Nanobody variants against a streptococcal protein

A phenylalanine sits in a loop near the start of the target chain, the only aromatic residue in an otherwise mostly helical site. The target is a Streptococcus branched-chain amino acid ABC transporter substrate-binding protein, or possibly one domain of it.

Target sequence: MAVNDFNTIDAIGTNQEGDLTLLIADHLDWRDEKKHLLILQTKINRYLDFIQDEEYKEYFEGEFSQFIIDIHFQFGWSENCRKFLKQVVEITKPLNIIIRIETDV

Starting nanobody: QVQLVESGGGLVQAGGTLKLSCAASGSIFSNANVAWYRQAPGKQRELVASIPNADFTYYADSVKGRFTISKDNAENTLYLRMNSLKPEDTAVYYCKASGILVTGYGSYWGQGTQVTVSS

Modelled complex:
């Protein structure tokens, strides 16, 4: 399970610059866009809680000044998803959380 | 703003049952990730149970099968029913509501309710 598994971080590690990097693996297609966006929003909320509550400190020593949420879309992303994530970027920027997108298509 | 108030804590013997409640001052629970956390003395706060959306519930391994989270959106109340309590469950229990809300990302915590389980 990946993006629709709301109790997990799909992958977590540090990049070469020492930023904490968290992966969302989105394996869902866009046939049910409304449901898919709800699933994605729910997953992102879990990641924001994980960062803001400093849950990562159970696994990583040290302080982090920047966090990266990488979202990997297996089936691309819809226009409404792009609009949604633009809003997420504006909300997360003051939190020093960068949203990055990667697609298979 | 939104206020969360926990109640239902207390002293109970091992094996006992308690039901915690968390009342919200606004209609926040229908769209938020709602959760119970706990913090034992000298430990970090830990997630106990959550309802991230209407179709899913989560429980920490240490409480699975013993604790049940539920919510009542009409009453703006979150619940935690705790059965088969153990001394290790002794902690301050906190209600949390969080997520991307109308005004952006929000995170609201109650002030906590003490649960003490005696052996």
């Amino acid at each position: 399970m990946a993006v629709n598994d709301f109790n997990t971080i799909d992958a977590i590690g540090t990049n070469q610059e020492g930023d904490l990097t968290l992966l969302i693996a989105d394996h869902l297609d866009w046939r049910d866009e409304k449901k898919h966006l709800l699933i994605l929003q729910t997953k992102i909320n879990r990641y924001l809680d994980f960062i803001q509550d400093e849950e990562y400190k159970e696994y990583f020593e040290g302080e982090f000044s920047q966090f990266i949420i990488d979202i990997h879309f297996q089936f691309g992303w819809s226009e409404n998803c792009r609009k949604f994530l633009k809003q997420v970027v504006e909300i997360t920027k003051p939190l020093n959380i960068i949203i990055r997108i990667e697609t298979d298509v | 703003q939104v206020q969360l108030v926990e109640s239902g804590g207390g002293l109970v013997q091992a094996g006992g049952t308690l039901k915690l409640s968390c009342a919200a001052s606004g209609s926040i629970f229908s769209n938020a990730n709602v959760a119970w956390y706990r913090q034992a003395p000298g430990k970090q706060r830990e997630l106990v149970a959550s309802i991230p959306n209407a179709d899913f519930t989560y429980y920490a391994d240490s409480v699975k099968g013993r604790f049940t989270i539920s919510k009542d959106n009409a009453e703006n109340t979150l619940y935690l029913r705790m059965n088969s309590l153990k001394p290790e469950d002794t902690a301050v229990y906190y209600c949390k509501a969080s997520g991307i809300l109308v005004t952006g990302y929000g995170s609201y915590w109650g002030q906590g309710t003490q649960v003490t389980v005696s052996s």

Every structure and every shift in binding here is computed, and none is checked by experiment. Residues are numbered sequentially along each chain, without an antibody numbering scheme. Changes are always in the binder, and each variant is built on and compared with the template, the best design so far. The first template has no reliably modelled position on the target.

1. True or false: Pro52 to Tyr and Tyr58 to Gln in CDR2, with Ile100 to Thr and Tyr105 to Lys in CDR3, would boost predicted affinity. Prediction: false; affinity goes down. CDR3 gives up hydrophobic surface, but neither design docks convincingly, so no contacts explain the drop. The template stays.

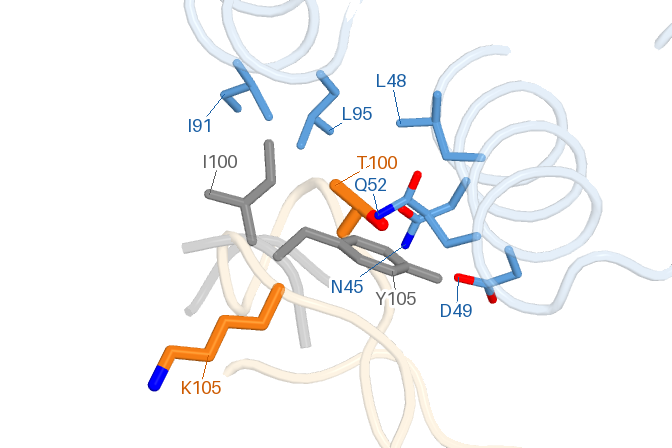
Ile100 to Thr and Tyr105 to Lys near target Asn45, Leu48 and Asp49, with the old binder overlaid on the new pose; old side chains are gray, new ones orange and target residues blue. In every panel, a dashed line is a polar contact in that particular model; the description keeps to bonds found in a majority of the models.

2. Does Pro52 to Arg, with Lys96 to Leu in CDR3, raise, lower or preserve predicted binding? Prediction: it lowers it. A positive charge moves from one loop to another, and the complex remains too uncertain to interpret. Neither change is kept.

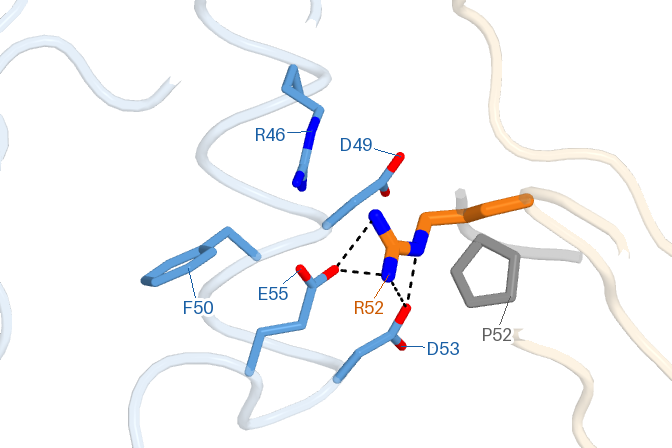
Pro52 to Arg near target Arg46, Asp49 and Asp53, with the old binder overlaid on the new pose.

3. In your view, is Pro52 to Lys with Asn53 to Thr a gain or a loss for modelled binding? Prediction: seemingly a loss. These CDR2 neighbours find no dependable placement before or after, leaving the cause open. The starting sequence remains the template.

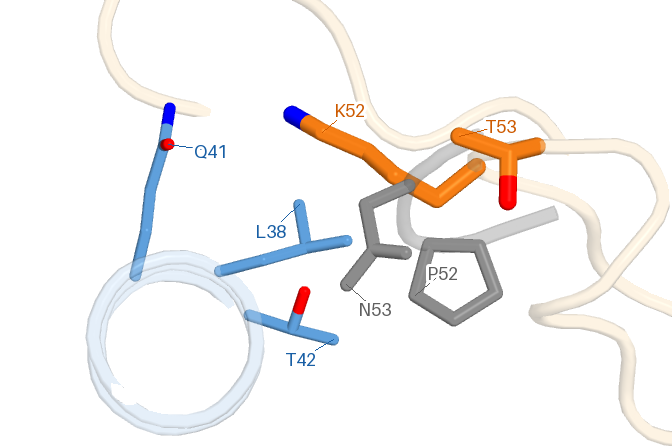
Pro52 to Lys and Asn53 to Thr near target Leu38, Gln41 and Thr42, with the old binder overlaid on the new pose.

4. How does a variant with Asn33 to Leu, Pro52 to Lys, Phe56 to Leu and Tyr58 to Gly compare with the template? Prediction: it binds far more tightly. A defined interface appears. Leu33 in CDR1 rests against target Asn45 and Arg46. In CDR2, Lys52 lies along target Leu38 and Thr42, Leu56 meets target Phe6 and Leu38, and the Gly58 backbone hydrogen-bonds to target Asn7.

The leucines plausibly bury greasy surface, while glycine may let the backbone approach. No single change earns the credit, and Lys52 is evidently not enough in variant 3. All four carry forward.

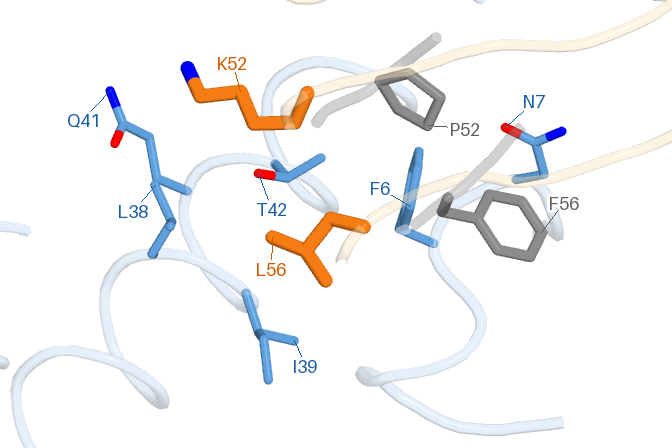
Phe56 to Leu and Pro52 to Lys beside target Phe6, Leu38, Gln41 and Thr42.

5. Does Thr57 to Ile, with Ile100 to Leu, weaken or strengthen predicted binding? Prediction: it strengthens it. Position 57 only grazes target Phe6 either way. Leu100 keeps the isoleucine's contacts with target Ile44, Asn45 and Leu48 and adds Ile91, though Lys52 leaves target Leu38. Leucine branches farther from the backbone, which may suit this hydrophobic patch. Both changes join the template.

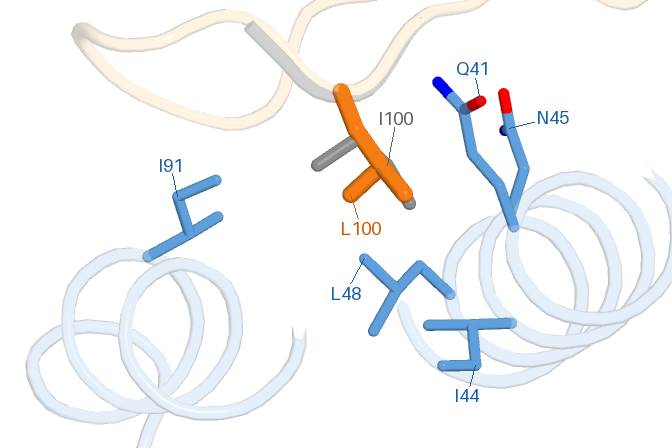
Ile100 to Leu among target Ile44, Asn45, Leu48 and Ile91.

6. Does Gly99 to Leu, with Val102 to Pro, favour or disfavour modelled binding? Prediction: it favours it. Position 99 still just brushes target Asn45, while Pro102 lightly touches target Gln87 and Ile91, where valine has no lasting contact. Elsewhere, Lys52 and the Leu100 backbone each gain a hydrogen bond to target Gln41. Losing a glycine and adding a proline may steady CDR3. Both are retained.

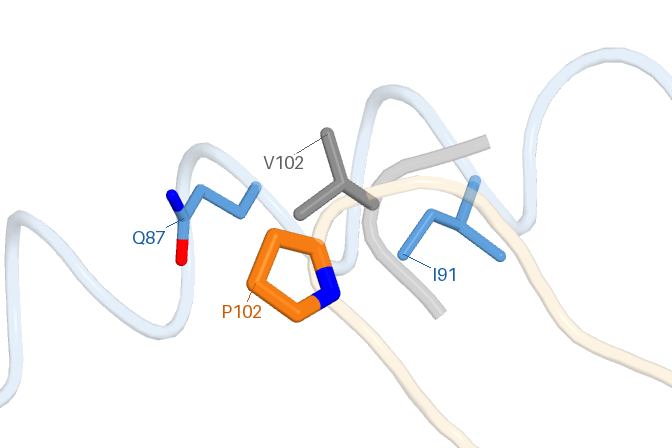
Val102 to Pro beside target Gln87 and Ile91.

7. True or false: Lys52 to Ser, Leu100 to Trp, Gly104 to Leu and Tyr105 to Trp would boost predicted affinity. Prediction: false; affinity falls steeply. The binder no longer docks reliably. Serine probably cannot reach target Gln41, and the added bulk may crowd CDR3, where the template's Tyr105 lies against target Leu48 and Gln52 and hydrogen-bonds to Asp49. The template stands.

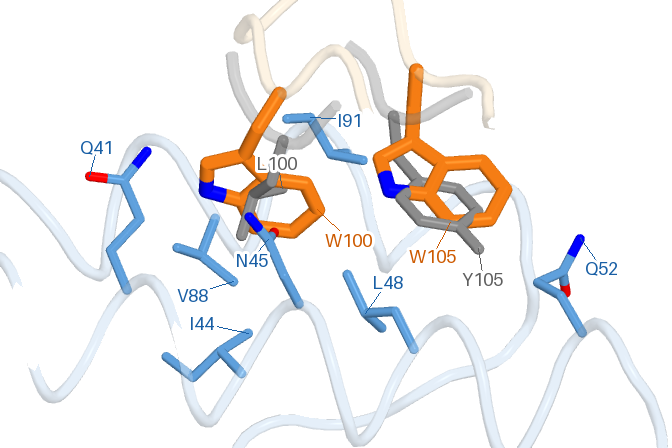
Leu100 to Trp and Tyr105 to Trp near target Ile44, Leu48, Gln52 and Ile91.

8. Does Gly58 to Leu, with Leu100 to Phe, raise, lower or preserve predicted binding? Prediction: it lowers it sharply. The binder shifts. Leu58 trades the backbone bond to target Asn7 for contact with Phe6, Lys35, Leu38 and Ile39. Phe100 touches only target Val88 and Ile91, and Leu33 leaves target Phe6, Asn45 and Arg46. The new contacts apparently fail to repay those lost, and both changes are dropped.

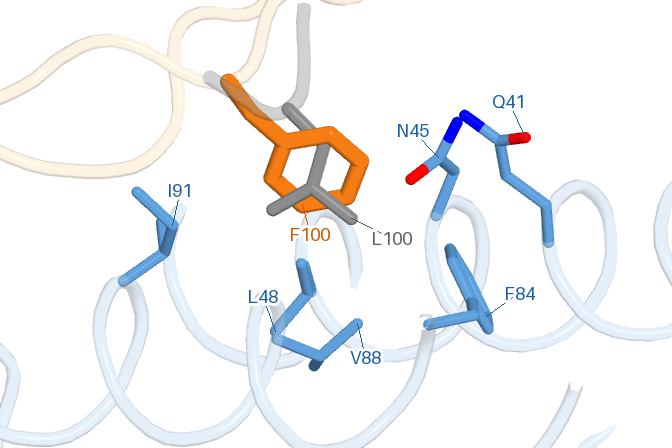
Leu100 to Phe near target Gln41, Val88 and Ile91, with the old binder overlaid on the new pose.

9. Would you call Ser98 to Arg with Leu101 to Ser a gain or a loss for modelled binding? Prediction: seemingly a heavy loss. In the template, Ser98 hydrogen-bonds to target Asn45 and Asp49, and Leu101 skims target Ile91; the variant has no trustworthy placement. Arginine might seem a natural partner for aspartate, but it may be too long for this spot. Neither change survives.

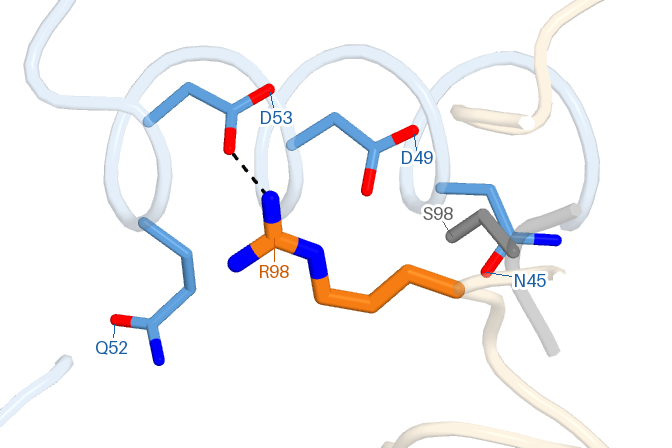
Ser98 to Arg near target Asn45, Asp49, Gln52 and Asp53.

10. How does a variant with Leu33 to Thr, Lys52 to Ser, Lys96 to Asn and Ser98 to Lys compare with the template? Prediction: it binds far more weakly. The interface becomes uncertain. The template's Lys96 forms salt bridges with target Asp49 and Asp53, which neutral asparagine cannot do, and threonine offers less surface than Leu33 to target Phe6, Thr42, Asn45 and Arg46. With positions 52 and 98 also altered, blame cannot be divided. The template holds.

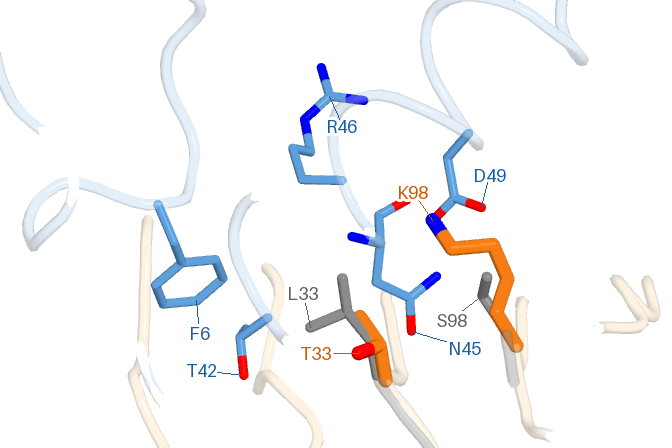
Leu33 to Thr and Ser98 to Lys near target Phe6, Arg46 and Asp49, with the variant overlaid on the template's pose.

11. Does Leu56 to Ile, with Lys96 to His, weaken or strengthen predicted binding? Prediction: it weakens it greatly. No clear docking remains. Histidine is shorter than lysine and mostly uncharged, so probably serves the target's aspartates poorly. Isoleucine may also fit less well where Leu56 nestles against target Phe6, Leu38 and Ile39. Both are discarded.

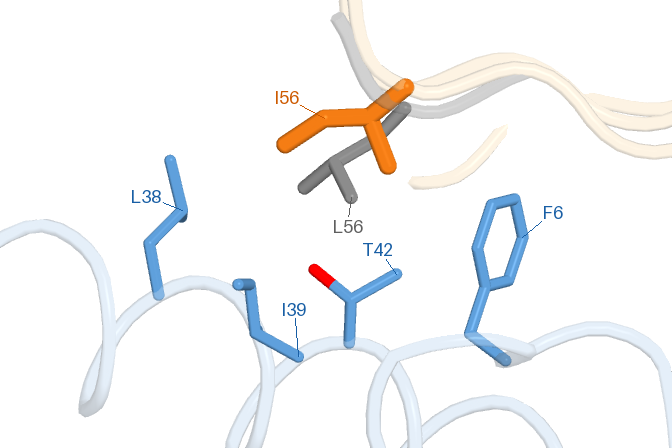
Leu56 to Ile near target Phe6, Leu38 and Ile39, with the variant overlaid on the template's pose.

12. Does Leu100 to Phe, with Tyr105 to Thr, favour or disfavour modelled binding? Prediction: it strongly disfavours it. The complex loses definition. Threonine is probably too short to cover target Leu48 and reach Asp49 as tyrosine does. An aromatic at 100 again accompanies a large loss, although it is never tested alone. The template is unchanged.

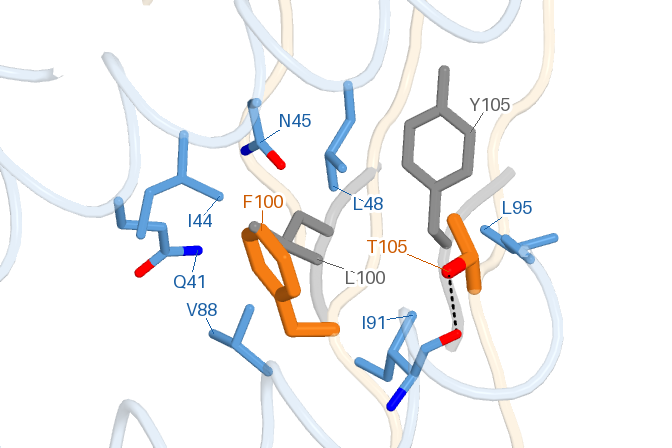
Leu100 to Phe and Tyr105 to Thr near target Ile44, Leu48 and Ile91.

13. True or false: Ser98 to Asn with Leu99 to Ile would boost predicted affinity. Prediction: false; affinity drops a long way. These modest substitutions leave the binder without a dependable position. Asparagine can hydrogen-bond, but may not match serine's geometry beside target Asn45 and Asp49. Position 99 has little contact to lose, though isoleucine could alter the loop. Neither is kept.

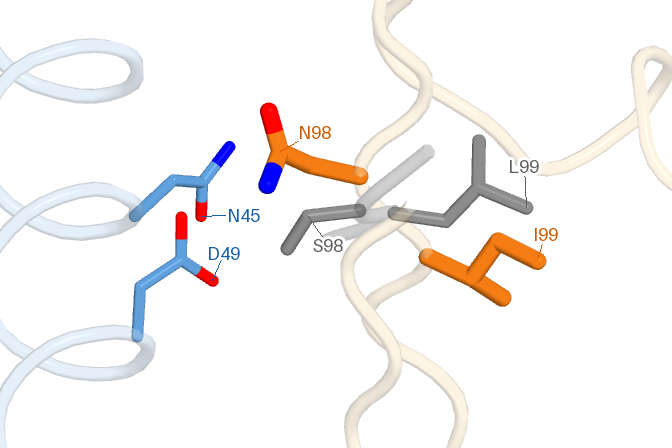
Ser98 to Asn and Leu99 to Ile beside target Asn45 and Asp49.

14. Does Leu99 to Tyr, with Leu100 to Ala, raise, lower or preserve predicted binding? Prediction: it lowers it greatly. Tyr99 only brushes target Asn45, as leucine does. Ala100 keeps target Asn45 but loses Gln41, Ile44, Leu48 and Ile91, and Lys52 also loses its bond to target Gln41. A methyl group likely leaves the hydrophobic patch uncovered. The template stays.

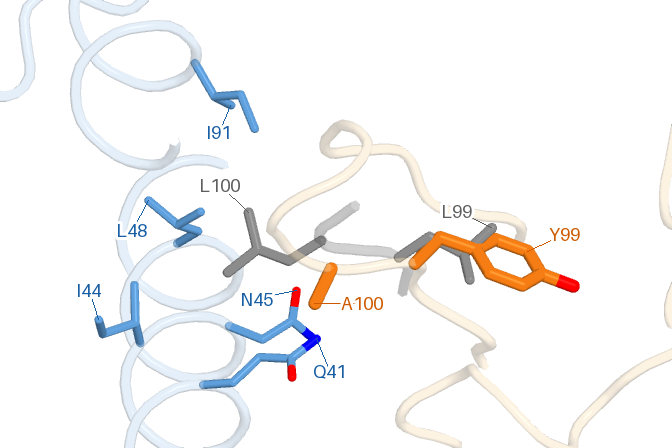
Leu100 to Ala and Leu99 to Tyr near target Gln41, Ile44, Leu48 and Ile91.

15. Is the combination of Ile57 to Leu, Gly58 to Gln, Lys96 to Arg and Tyr105 to Pro a gain or a loss for modelled binding? Prediction: seemingly a large loss. The binder repositions, with Leu57 grazing target Leu38 and Gln58 bonding to target Thr42 instead of Asn7. Arg96 pairs with target Asp49 but not Asp53, Pro105 makes no lasting contact, and Leu33 leaves target Phe6, Asn45 and Arg46. A weakened CDR3 hold may permit the slide. All four are set aside.

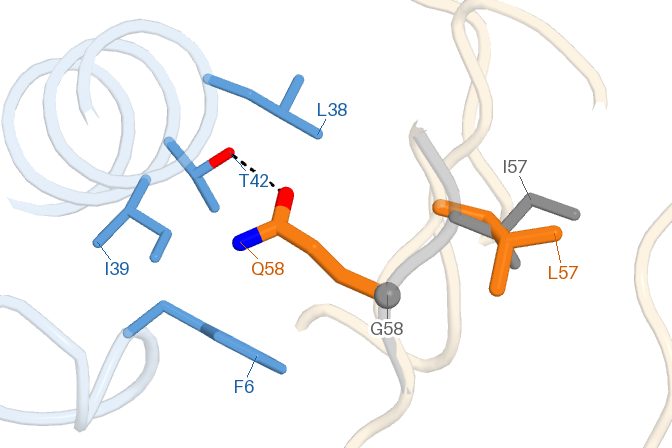
Gly58 to Gln and Ile57 to Leu near target Phe6, Leu38 and Thr42, with the old binder overlaid on the new pose.

16. How does a variant with Gly58 to Gln and Pro102 to Leu compare with the template? Prediction: it binds about as well. Gln58 now hydrogen-bonds to target Asp5 and the backbone of target Asn4, Phe6 and Asn7. Leu102 settles against target Gln87, and binder Ser50 gains contact with target Phe6. The added contacts bring no clear benefit, but suggest that glutamine alone does not explain variant 15. The template is retained.

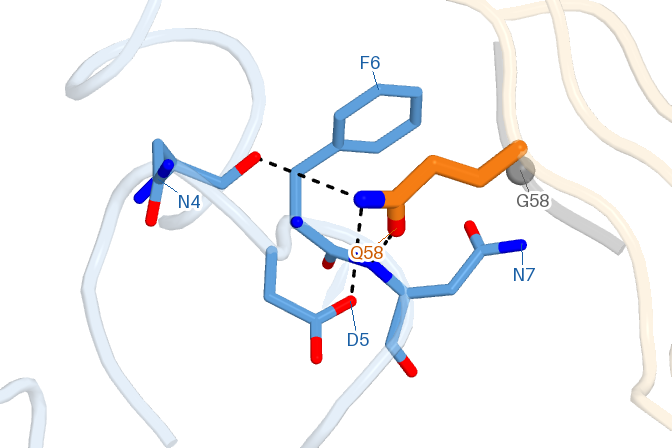
Gly58 to Gln beside target Asn4, Asp5, Phe6 and Asn7.

17. Does Leu33 to Glu, with Ser98 to Tyr, weaken or strengthen predicted binding? Prediction: it weakens it severely. No credible placement remains. Glutamate could in principle pair with target Arg46, but it puts charge where leucine lies against target Phe6. Tyrosine keeps a hydroxyl, yet holds it much farther out than serine. Neither carries forward.

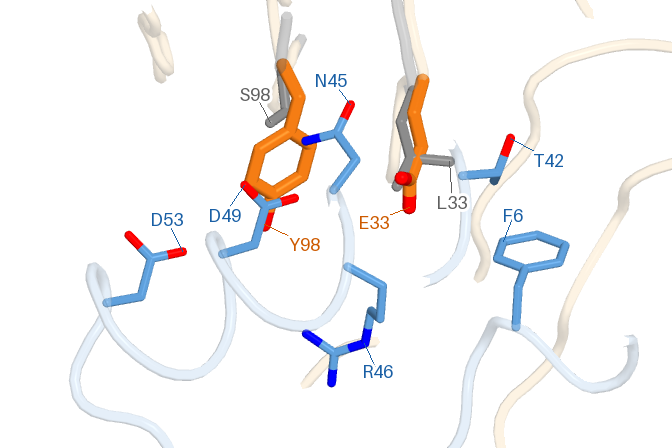
Leu33 to Glu and Ser98 to Tyr near target Phe6, Arg46 and Asp49, with the variant overlaid on the template's pose.

18. Do Ser98 to Ile, Leu99 to Pro, Leu100 to Ile and Leu101 to Ile together favour or disfavour modelled binding? Prediction: they heavily disfavour it. The docking becomes unreliable. Ile98 has no hydroxyl for target Asn45 and Asp49, and proline among beta-branched residues may reshape CDR3. Ile100 is compatible with docking in variant 4, so is unlikely to be the whole cause. The template stands.

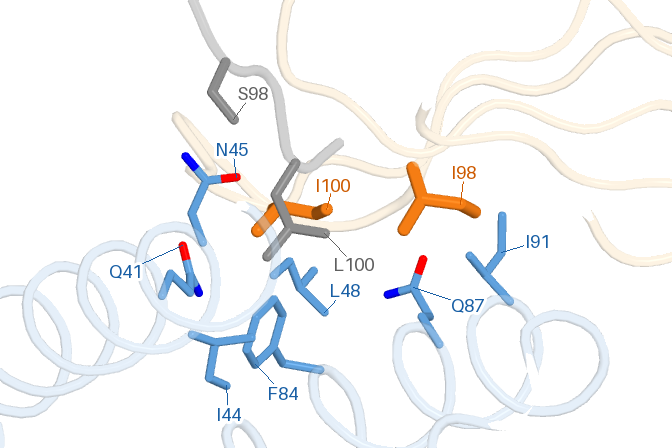
Leu100 to Ile and Ser98 to Ile near target Gln41, Asn45, Leu48 and Ile91.

19. True or false: Leu33 to Phe, Gly58 to Ser, Tyr59 to Phe and Leu99 to Val would boost predicted affinity. Prediction: false; affinity goes down. Phe33 keeps leucine's partners, Ser58 bonds to target Asn7 and touches Phe6, and positions 59 and 99 still just skim the target. Pro102 sits more firmly on target Gln87, but Lys52 loses its bond to target Gln41, which may contribute to the decline. These changes are not kept.

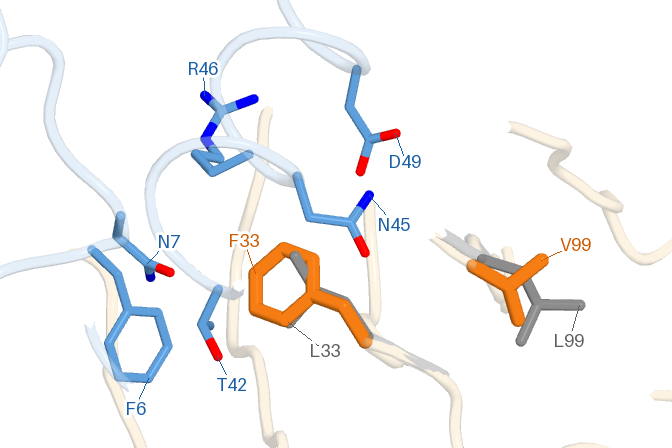
Leu33 to Phe and Leu99 to Val near target Phe6, Thr42, Asn45 and Arg46.

The best design overall is variant 6, which includes the changes of variants 4 and 5. It has a confidently modelled interface and is predicted to bind far better than the start.

Final nanobody: QVQLVESGGGLVQAGGTLKLSCAASGSIFSNALVAWYRQAPGKQRELVASIKNADLIGYADSVKGRFTISKDNAENTLYLRMNSLKPEDTAVYYCKASLLLPTGYGSYWGQGTQVTVSS

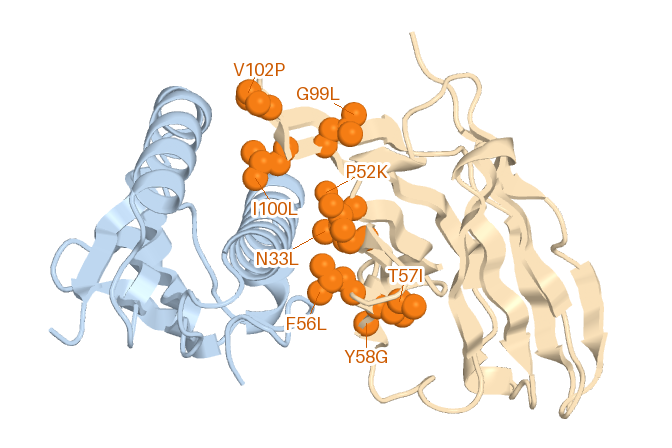
The whole final complex, with the target pale blue, the binder pale orange and side chains that differ from the start as orange spheres.

What does this target want? The predictions favour a mid-sized aliphatic side chain at binder position 100, best leucine, against target Ile44, Leu48 and Ile91. They favour leucine at 56 for target Phe6, Leu38 and Ile39, and a hydrophobic residue at 33 between target Phe6 and Arg46. On the polar side, they favour Lys96 for target Asp49 and Asp53, small Ser98 for target Asn45 and Asp49, Tyr105 for target Leu48 and Asp49, and Lys52 for target Gln41. Position 58 can reach target Asn7 with glycine or a polar side chain. Around these, binder Ser50 bonds to target Asn7, while framework Tyr37, Gln44 and Leu47 meet target Glu55, Glu58 and Arg46 respectively.

Because changes always come in groups, each preference is an inference. The predictions argue against aromatics or alanine at 100, anything larger than serine at 98, polar residues at 33, and replacing Lys96 or Tyr105.